# Antibody Fv variants against a lipoprotein with a Yx(FWY)xxD motif

The binder, an antibody Fv, covers a patch of loops and short strands on a Pseudomonadota lipoprotein with a Yx(FWY)xxD motif. This surface mixes leucines, acidic side chains and accessible backbone. All structures and binding effects described here are computed, not measured.

Target: MRKLTLATVLSMLISAPLFAAPAMTGDSTKGEILTDAQGMSLYTFDKDSNGLSACYDACAQNWPPLLAEAGAEADGDFAISERSDGGLQWTYKGAPLYGFVKDQQAGDITGDGVKDVWHLARP

Starting design: VH: EVQLVQSGAEVKKPGSSVKVSCKASGGTLSRSDISWVRQAPGQGLEWMGVIILVHGIINYAQKFQGRVTITADESTSTAYMELSSLRSEDTAVYYCARKDLSKERFVSWGQGTLVTVSS VL: NFMLTQPHSVSESPGKTVTISCTRSSGDIRFFYVQWYQQRPGSAPTTVIYETRKRPSGVPDRFSGSIDSSSNSASLTISGLKTEDEADYYCQSAGDSNNKRVFGGGTKLTVL

This is the structural model for those sequences.
Amino acid sequence: MRKLTLATVLSMLISAPLFAAPAMTGDSTKGEILTDAQGMSLYTFDKDSNGLSACYDACAQNWPPLLAEAGAEADGDFAISERSDGGLQWTYKGAPLYGFVKDQQAGDITGDGVKDVWHLARP
Amino acid sequence: EVQLVQSGAEVKKPGSSVKVSCKASGGTLSRSDISWVRQAPGQGLEWMGVIILVHGIINYAQKFQGRVTITADESTSTAYMELSSLRSEDTAVYYCARKDLSKERFVSWGQGTLVTVSS
Amino acid sequence: NFMLTQPHSVSESPGKTVTISCTRSSGDIRFFYVQWYQQRPGSAPTTVIYETRKRPSGVPDRFSGSIDSSSNSASLTISGLKTEDEADYYCQSAGDSNNKRVFGGGTKLTVL
Repeated sequence: MRKLTLATVLSMLISAPLFAAPAMTGDSTKGEILTDAQGMSLYTFDKDSNGLSACYDACAQNWPPLLAEAGAEADGDFAISERSDGGLQWTYKGAPLYGFVKDQQAGDITGDGVKDVWHLARP
Repeated sequence: EVQLVQSGAEVKKPGSSVKVSCKASGGTLSRSDISWVRQAPGQGLEWMGVIILVHGIINYAQKFQGRVTITADESTSTAYMELSSLRSEDTAVYYCARKDLSKERFVSWGQGTLVTVSS
Repeated sequence: NFMLTQPHSVSESPGKTVTISCTRSSGDIRFFYVQWYQQRPGSAPTTVIYETRKRPSGVPDRFSGSIDSSSNSASLTISGLKTEDEADYYCQSAGDSNNKRVFGGGTKLTVL
């Protein structure tokens, strides 16, 4: 049996919901973008519609959804979308958000323009 | 308010097929997830499959794969479930269950359709 | 594949509080919504909790939903029990593989 374990480095802070921001604004060589909490670039997918992801299976393996916890609340332009497989994903201004597995470090933006349908998420 | 109205009760022989309809009244099926769920007498709820209309995705429970077909006709606001090769253990009430992504996102249930499979 | 496990039955007196558990066998329950359905005899199910903690309009606020991540479970809590709460209760969730939807086995609530 194989498990996909999401290993999370847990902060020693007790009950600190102040760190629950879904994404941050960061600078890039292509201007201001959205990043996850680790500074990794986030992307949108042109084939998504109505706040719902069209990216599953091999697509999602390359472009992992920005996961949301069921207890999280919408905040400003951020909302939660239930994926067709039931997983919860953050959206920004109605667009589901993704990472990209080929970005190796914060500041990488290698997913921008891929197949002309993947774009940096912008504030 | 959107209501789900299902087709009437059916009595079927073993080996035949049944097609149950589920019509959304007072709205459309667009932007909806439609699940089919059955309940044998005295038993719990058993998921059979779902159609996710925004992306045209259809998923079946493994138990029913190969025997169940789920479709929808958005022009008539009607979803369908067809179960083939019926057996006596398929005797159950069959429900459609709809989640509308454009409003409160809770599931609304049809009234149920009794399908009785007997010789 | 994952399973949702519920107790077969629970009972409690009018005015008291009951909690019905729903334990997920695999996958982190924090990242999936849990629904709770009430079914009275001879009737179709109705939703009492959706999106883990939300109540549809018309459902009394004595119904609440919660998550316990340490046990990978969800709970339906009904406070101020009334005799009309006597019903079968089902939890339901979804998985991230093969797009499966899963119901728990159901819990018969008796109000004595």

Numbering is sequential along each chain. Binder residues are marked VH or VL, and unmarked residues belong to the target. Each mutant is compared with its parent, the best design so far.

## VH Arg31Ser + VL Gly95Lys

VH Arg31 hydrogen-bonds to Asn50, while VL Gly95 grazes Asp85 and Gly86. Under these substitutions, predicted affinity drops sharply, and the parent stays. No reliable pose emerges. Lysine may crowd the site, but its effect cannot be separated from losing the arginine.

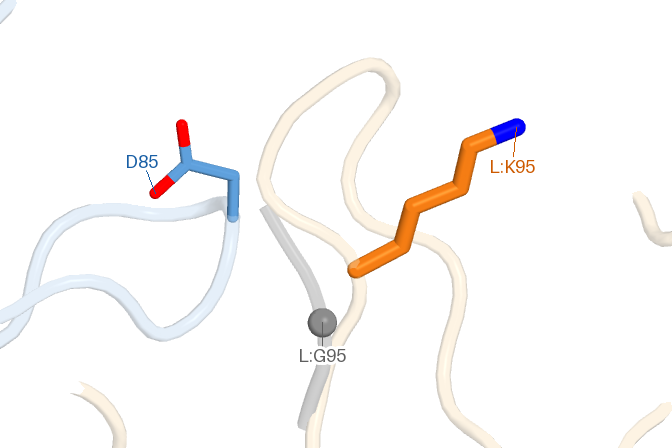
VL Gly95Lys beside target Asp85, with the old side chain gray, the new one orange and the target blue. Dashes in these pictures mark polar contacts in a single prediction; a bond that most other predictions lack is treated as absent in the text.

## VL Phe31Trp

In CDR-L1, VL Phe31 lies against Leu67, Ala68 and Glu69 and shares a backbone hydrogen bond with Leu88. Tryptophan is expected to improve binding and is carried forward. It covers the same three residues without that bond, so its broader ring probably fits the loop better.

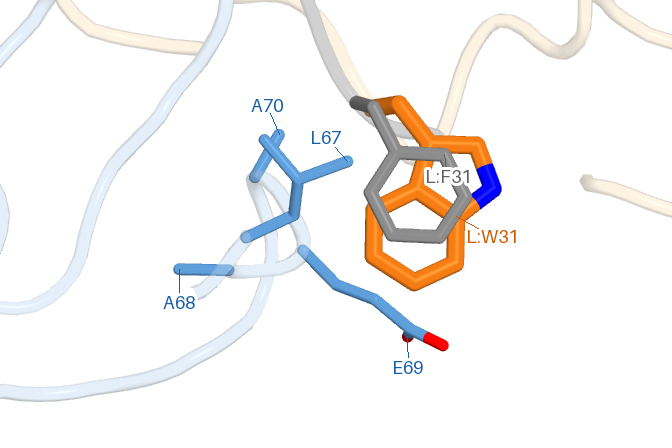
VL Phe31Trp with target Leu67 through Ala70.

## VH Val54Ile + VH His55Leu + VH Val107Ile

In CDR-H2, VH Val54 touches Leu52, and VH His55 contacts Leu52 through Ala54, hydrogen-bonding to their stretch of backbone. VH Val107 has no steady contact. Given these substitutions, the binder is predicted to bind worse, so they are dropped. VH Ile54 shifts to Asn50, and VH Leu55 keeps only Leu52. Leucine's inability to form side-chain hydrogen bonds may contribute.

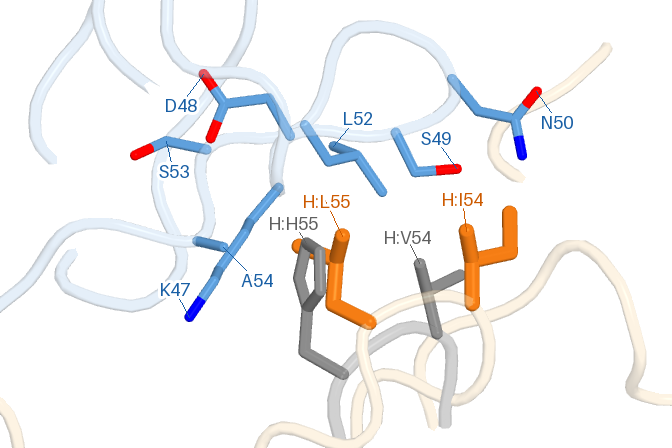
VH His55Leu and VH Val54Ile near target Asn50, Leu52, Ser53 and Ala54.

## VH Arg31Leu + VH Ser102Ile

VH Arg31 rests on and hydrogen-bonds to Asn50, while VH Ser102, in CDR-H3, has no lasting partner. Following these substitutions, the modelled complex is more stable, and both enter the parent. VH Leu31 still touches Asn50, and VH Ile102 reaches Asn50 and Leu52. The added nonpolar packing plausibly outweighs the hydrogen bonds lost from VH Arg31 to Asn50 and from VH His55 to Leu52.

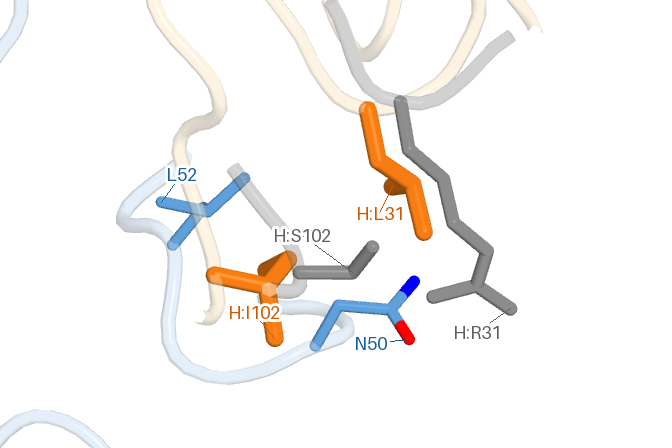
VH Arg31Leu and VH Ser102Ile with target Asn50 and Leu52.

## VH Leu31Glu + VH His55Ser + VL Phe32Met

VH Leu31 meets Asn50, VH His55 lies along Leu52 through Ala54, and VL Phe32 covers Gly86. Under this combination, computed affinity falls steeply, and the parent stands. Both VH positions lose steady contact, and VL Met32 only skims the surface, suggesting that packing thins in several places at once.

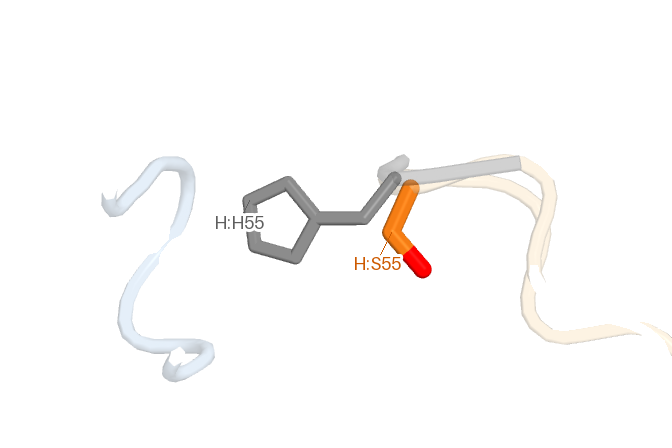
VH His55Ser, with the old binder laid onto the new pose and no target residue close enough to draw.

## VH Leu31Thr + VH Val54Leu + VL Trp31His

VH Leu31 touches Asn50, VH Val54 touches Leu52, and VL Trp31 spans Leu67 through Glu69. The set is expected to weaken binding greatly and is not kept. VH Leu54 adds Asn50, but VH Thr31 disengages and VL His31 retains only Glu69. Elsewhere, VH Ile102 leaves Leu52, and VH Arg105 loses its hydrogen bond to the Ile80 backbone. The smaller ring and loosened CDR-H3 may share responsibility.

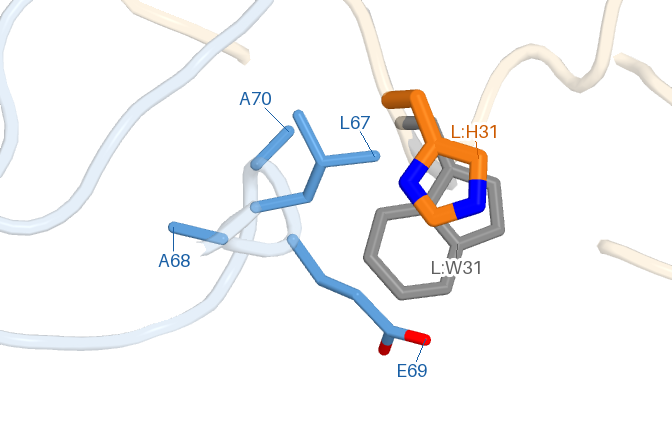
VL Trp31His with target Leu67 through Ala70.

## VL Tyr33Trp

VL Tyr33 sits against Ala70, Glu82 and Leu88. Given tryptophan here, the binder is expected to bind about as well, so tyrosine stays. The new ring keeps those partners, reaches Ile80 and hydrogen-bonds to the Ala70 backbone. The contacts do not explain why these additions bring no clear gain.

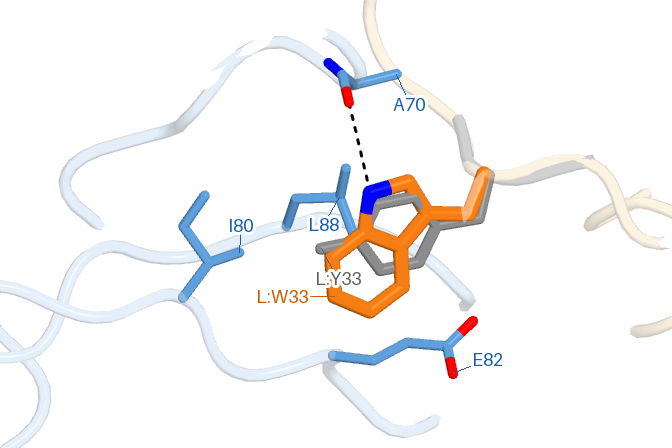
VL Tyr33Trp among target Ala70, Ile80, Glu82 and Leu88.

## VH Lys99His

VH Lys99, in CDR-H3, forms a salt bridge with Glu82. Following the change to histidine, the complex is predicted to be far less stable, and lysine remains. VH His99 scarcely reaches Glu82, and VH His55 slips off Leu52. Histidine is shorter and mostly uncharged, so this single substitution points to the salt bridge as an anchor.

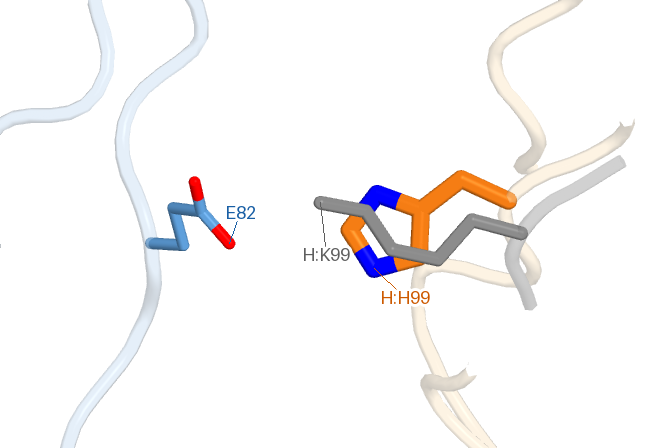
VH Lys99His beside target Glu82.

## VH Ile52Met + VL Trp31Pro + VL Lys100Asn

VH Ile52 contacts Ser84, VL Trp31 covers Leu67 through Glu69, and VL Lys100 brushes Asp85. Under these substitutions, predicted affinity moves far downward, leaving the parent in place. The mutant cannot be placed with confidence. Proline removes the aromatic face and may distort CDR-L1, though the other changes could also matter.

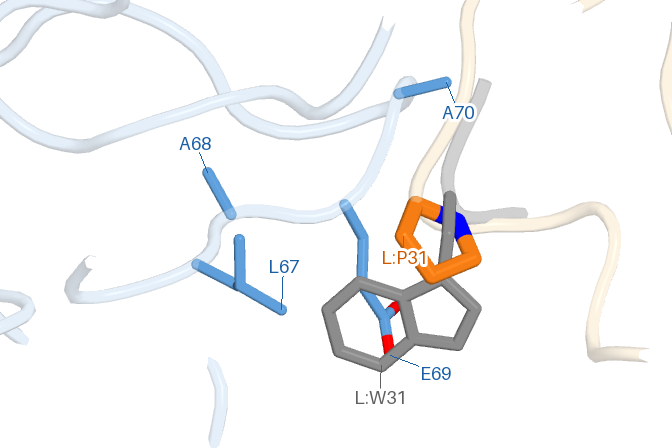
VL Trp31Pro with target Leu67 through Ala70.

## VH His55Val + VL Trp31Ser

VH His55 lines Leu52 through Ala54 and hydrogen-bonds to the Ser53 backbone, while VL Trp31 lines Leu67 through Glu69. The pair is expected to weaken binding severely and is set aside. The pose is uncertain, perhaps because smaller side chains loosen the hold on both target loops.

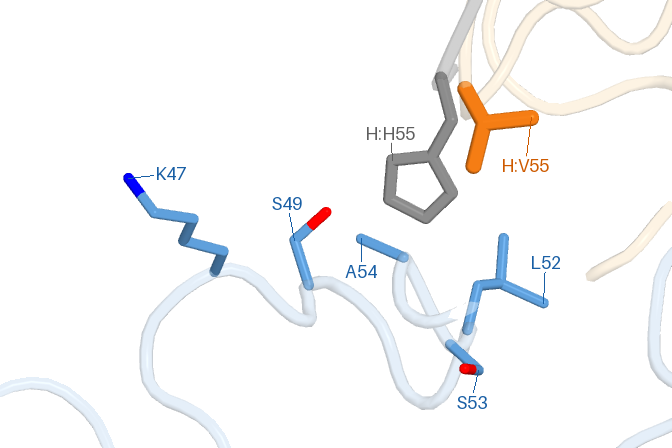
VH His55Val, laid onto the parent's pose, near target Leu52, Ser53 and Ala54.

## VL Arg30Ser + VL Asp96Gly + VL Lys100Arg

VL Arg30 makes a salt bridge with Glu69 and a backbone hydrogen bond with Ala70. In CDR-L3, VL Asp96 has no steady contact, and VL Lys100 grazes Asp85. Given these substitutions, the binder is predicted to bind better, and this mutant becomes the parent.

VL Ser30 keeps only the backbone bond, VL Gly96 brushes Asp85, and VL Arg100 has no steady partner. VL Asn99 gains a hydrogen bond to the Ser84 backbone, while VH His55 gives up Leu52, Ala54 and its Ser53 bond. Removing a negative charge near Asp85 may let CDR-L3 settle closer, but no substitution is tested alone.

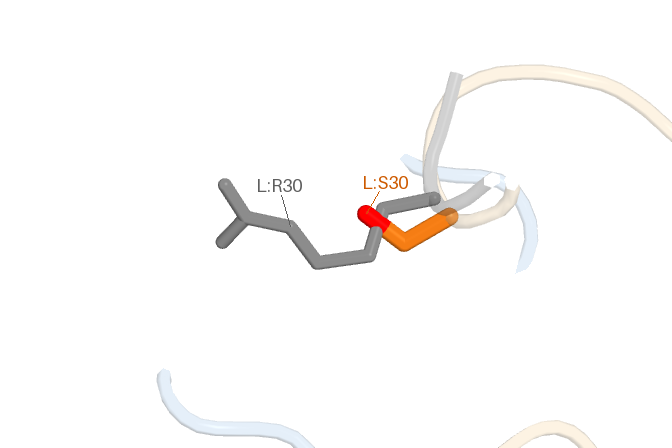
VL Arg30Ser, with the old binder laid onto the new pose and no target residue near enough to show.

## VH Leu101Met + VL Phe32Thr + VL Tyr33Ile

VH Leu101 meets Leu52, VL Phe32 covers Gly86 and Gly87, and VL Tyr33 contacts Ala70, Glu82 and Leu88. Following these substitutions, the modelled complex is much less stable, so the parent is retained. No dependable pose results. Branched side chains probably substitute poorly for flat rings over this glycine-rich patch.

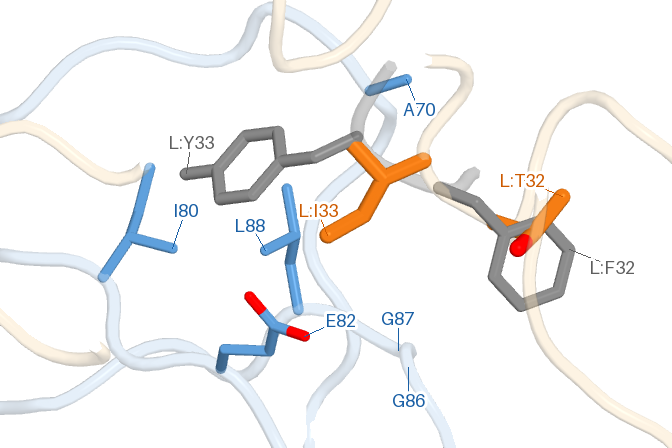
VL Tyr33Ile and VL Phe32Thr near target Ala70, Glu82 and Gly86 through Leu88.

## VH Leu31Val + VL Tyr33Asn

VH Leu31 now only skims Asn50 and Leu52, while VL Tyr33 rests against Ala70, Glu82 and Leu88. Under this pair, computed affinity declines sharply, and neither is kept. VH Val31 grazes Asn50. VL Asn33 hydrogen-bonds to Glu82 but packs only against Leu88, suggesting that a polar bond cannot replace the ring's coverage.

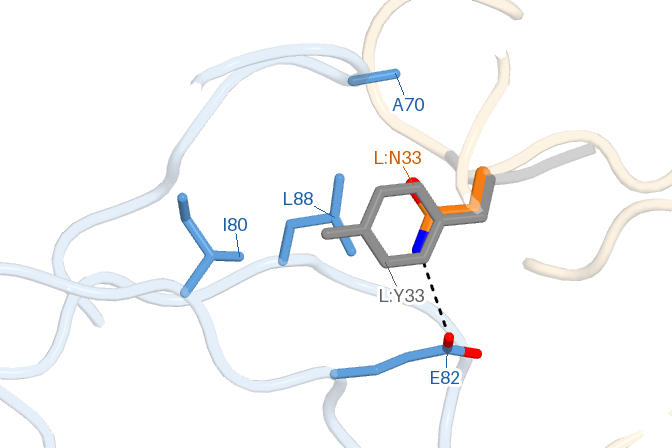
VL Tyr33Asn among target Ala70, Ile80, Glu82 and Leu88.

## VL Ser30Leu + VL Thr52Ile + VL Arg101Leu

VL Ser30 shares a backbone hydrogen bond with Ala70, VL Thr52 lightly touches Ala70, and VL Arg101 brushes Ser84. The combination is expected to weaken binding greatly and is discarded. VL Leu30 preserves the bond, VL Ile52 presses against Ala70, and VL Leu101 disengages. VH His55 regains Ala54 and its Ser53 bond, but VL Tyr33 leaves Glu82 and VL Gly95 loses its backbone bond with Asp85. A shifted light-chain fit may explain the decline.

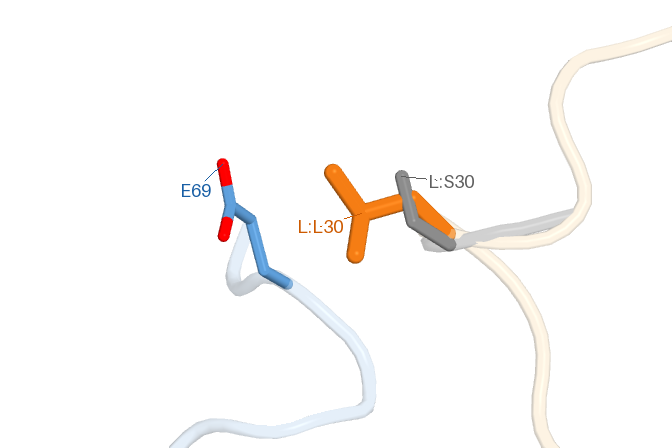
VL Ser30Leu beside target Glu69.

## VH Arg31Leu + VH Ser102Ile + VL Arg30Ser + VL Phe31Trp + VL Asp96Gly + VL Lys100Arg

The best design carries these six substitutions. It is predicted to bind far better than the start, with a confidently modelled interface.

Final design: VH: EVQLVQSGAEVKKPGSSVKVSCKASGGTLSLSDISWVRQAPGQGLEWMGVIILVHGIINYAQKFQGRVTITADESTSTAYMELSSLRSEDTAVYYCARKDLIKERFVSWGQGTLVTVSS VL: NFMLTQPHSVSESPGKTVTISCTRSSGDISWFYVQWYQQRPGSAPTTVIYETRKRPSGVPDRFSGSIDSSSNSASLTISGLKTEDEADYYCQSAGGSNNRRVFGGGTKLTVL

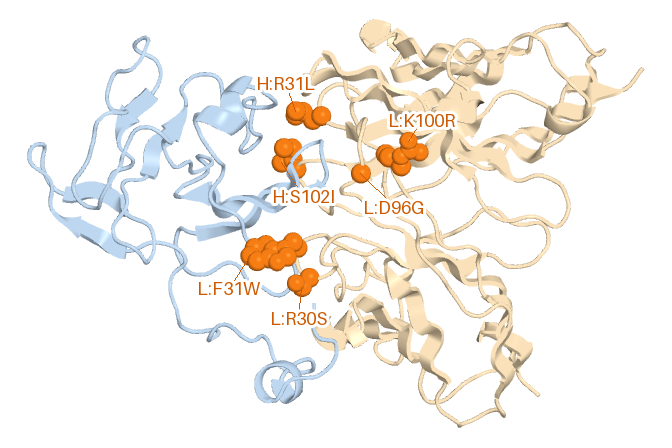
The final complex, with the target pale blue, the binder pale orange and side chains that differ from the start as orange spheres.

## What this target wants

The predictions favor an aromatic CDR-L1: VL Trp31 along Leu67 through Glu69, VL Phe32 over Gly86 and Gly87, and tyrosine or tryptophan at VL 33 against Ala70, Glu82 and Leu88. In CDR-H3, they favor positively charged VH Lys99 opposite Glu82, with nonpolar VH Leu101 and VH Ile102 around Leu52. Hydrogen bonds to target backbone complete the interface, joining VL Ser30 to Ala70, VL Gly95 to Asp85, VL Asn99 to Ser84 and VH Arg105 to Ile80.

They disfavor losing the Glu82 salt bridge, whereas the one to Glu69 appears dispensable. Shrinking or removing the CDR-L1 rings also looks costly, although that evidence comes from mutants with several substitutions.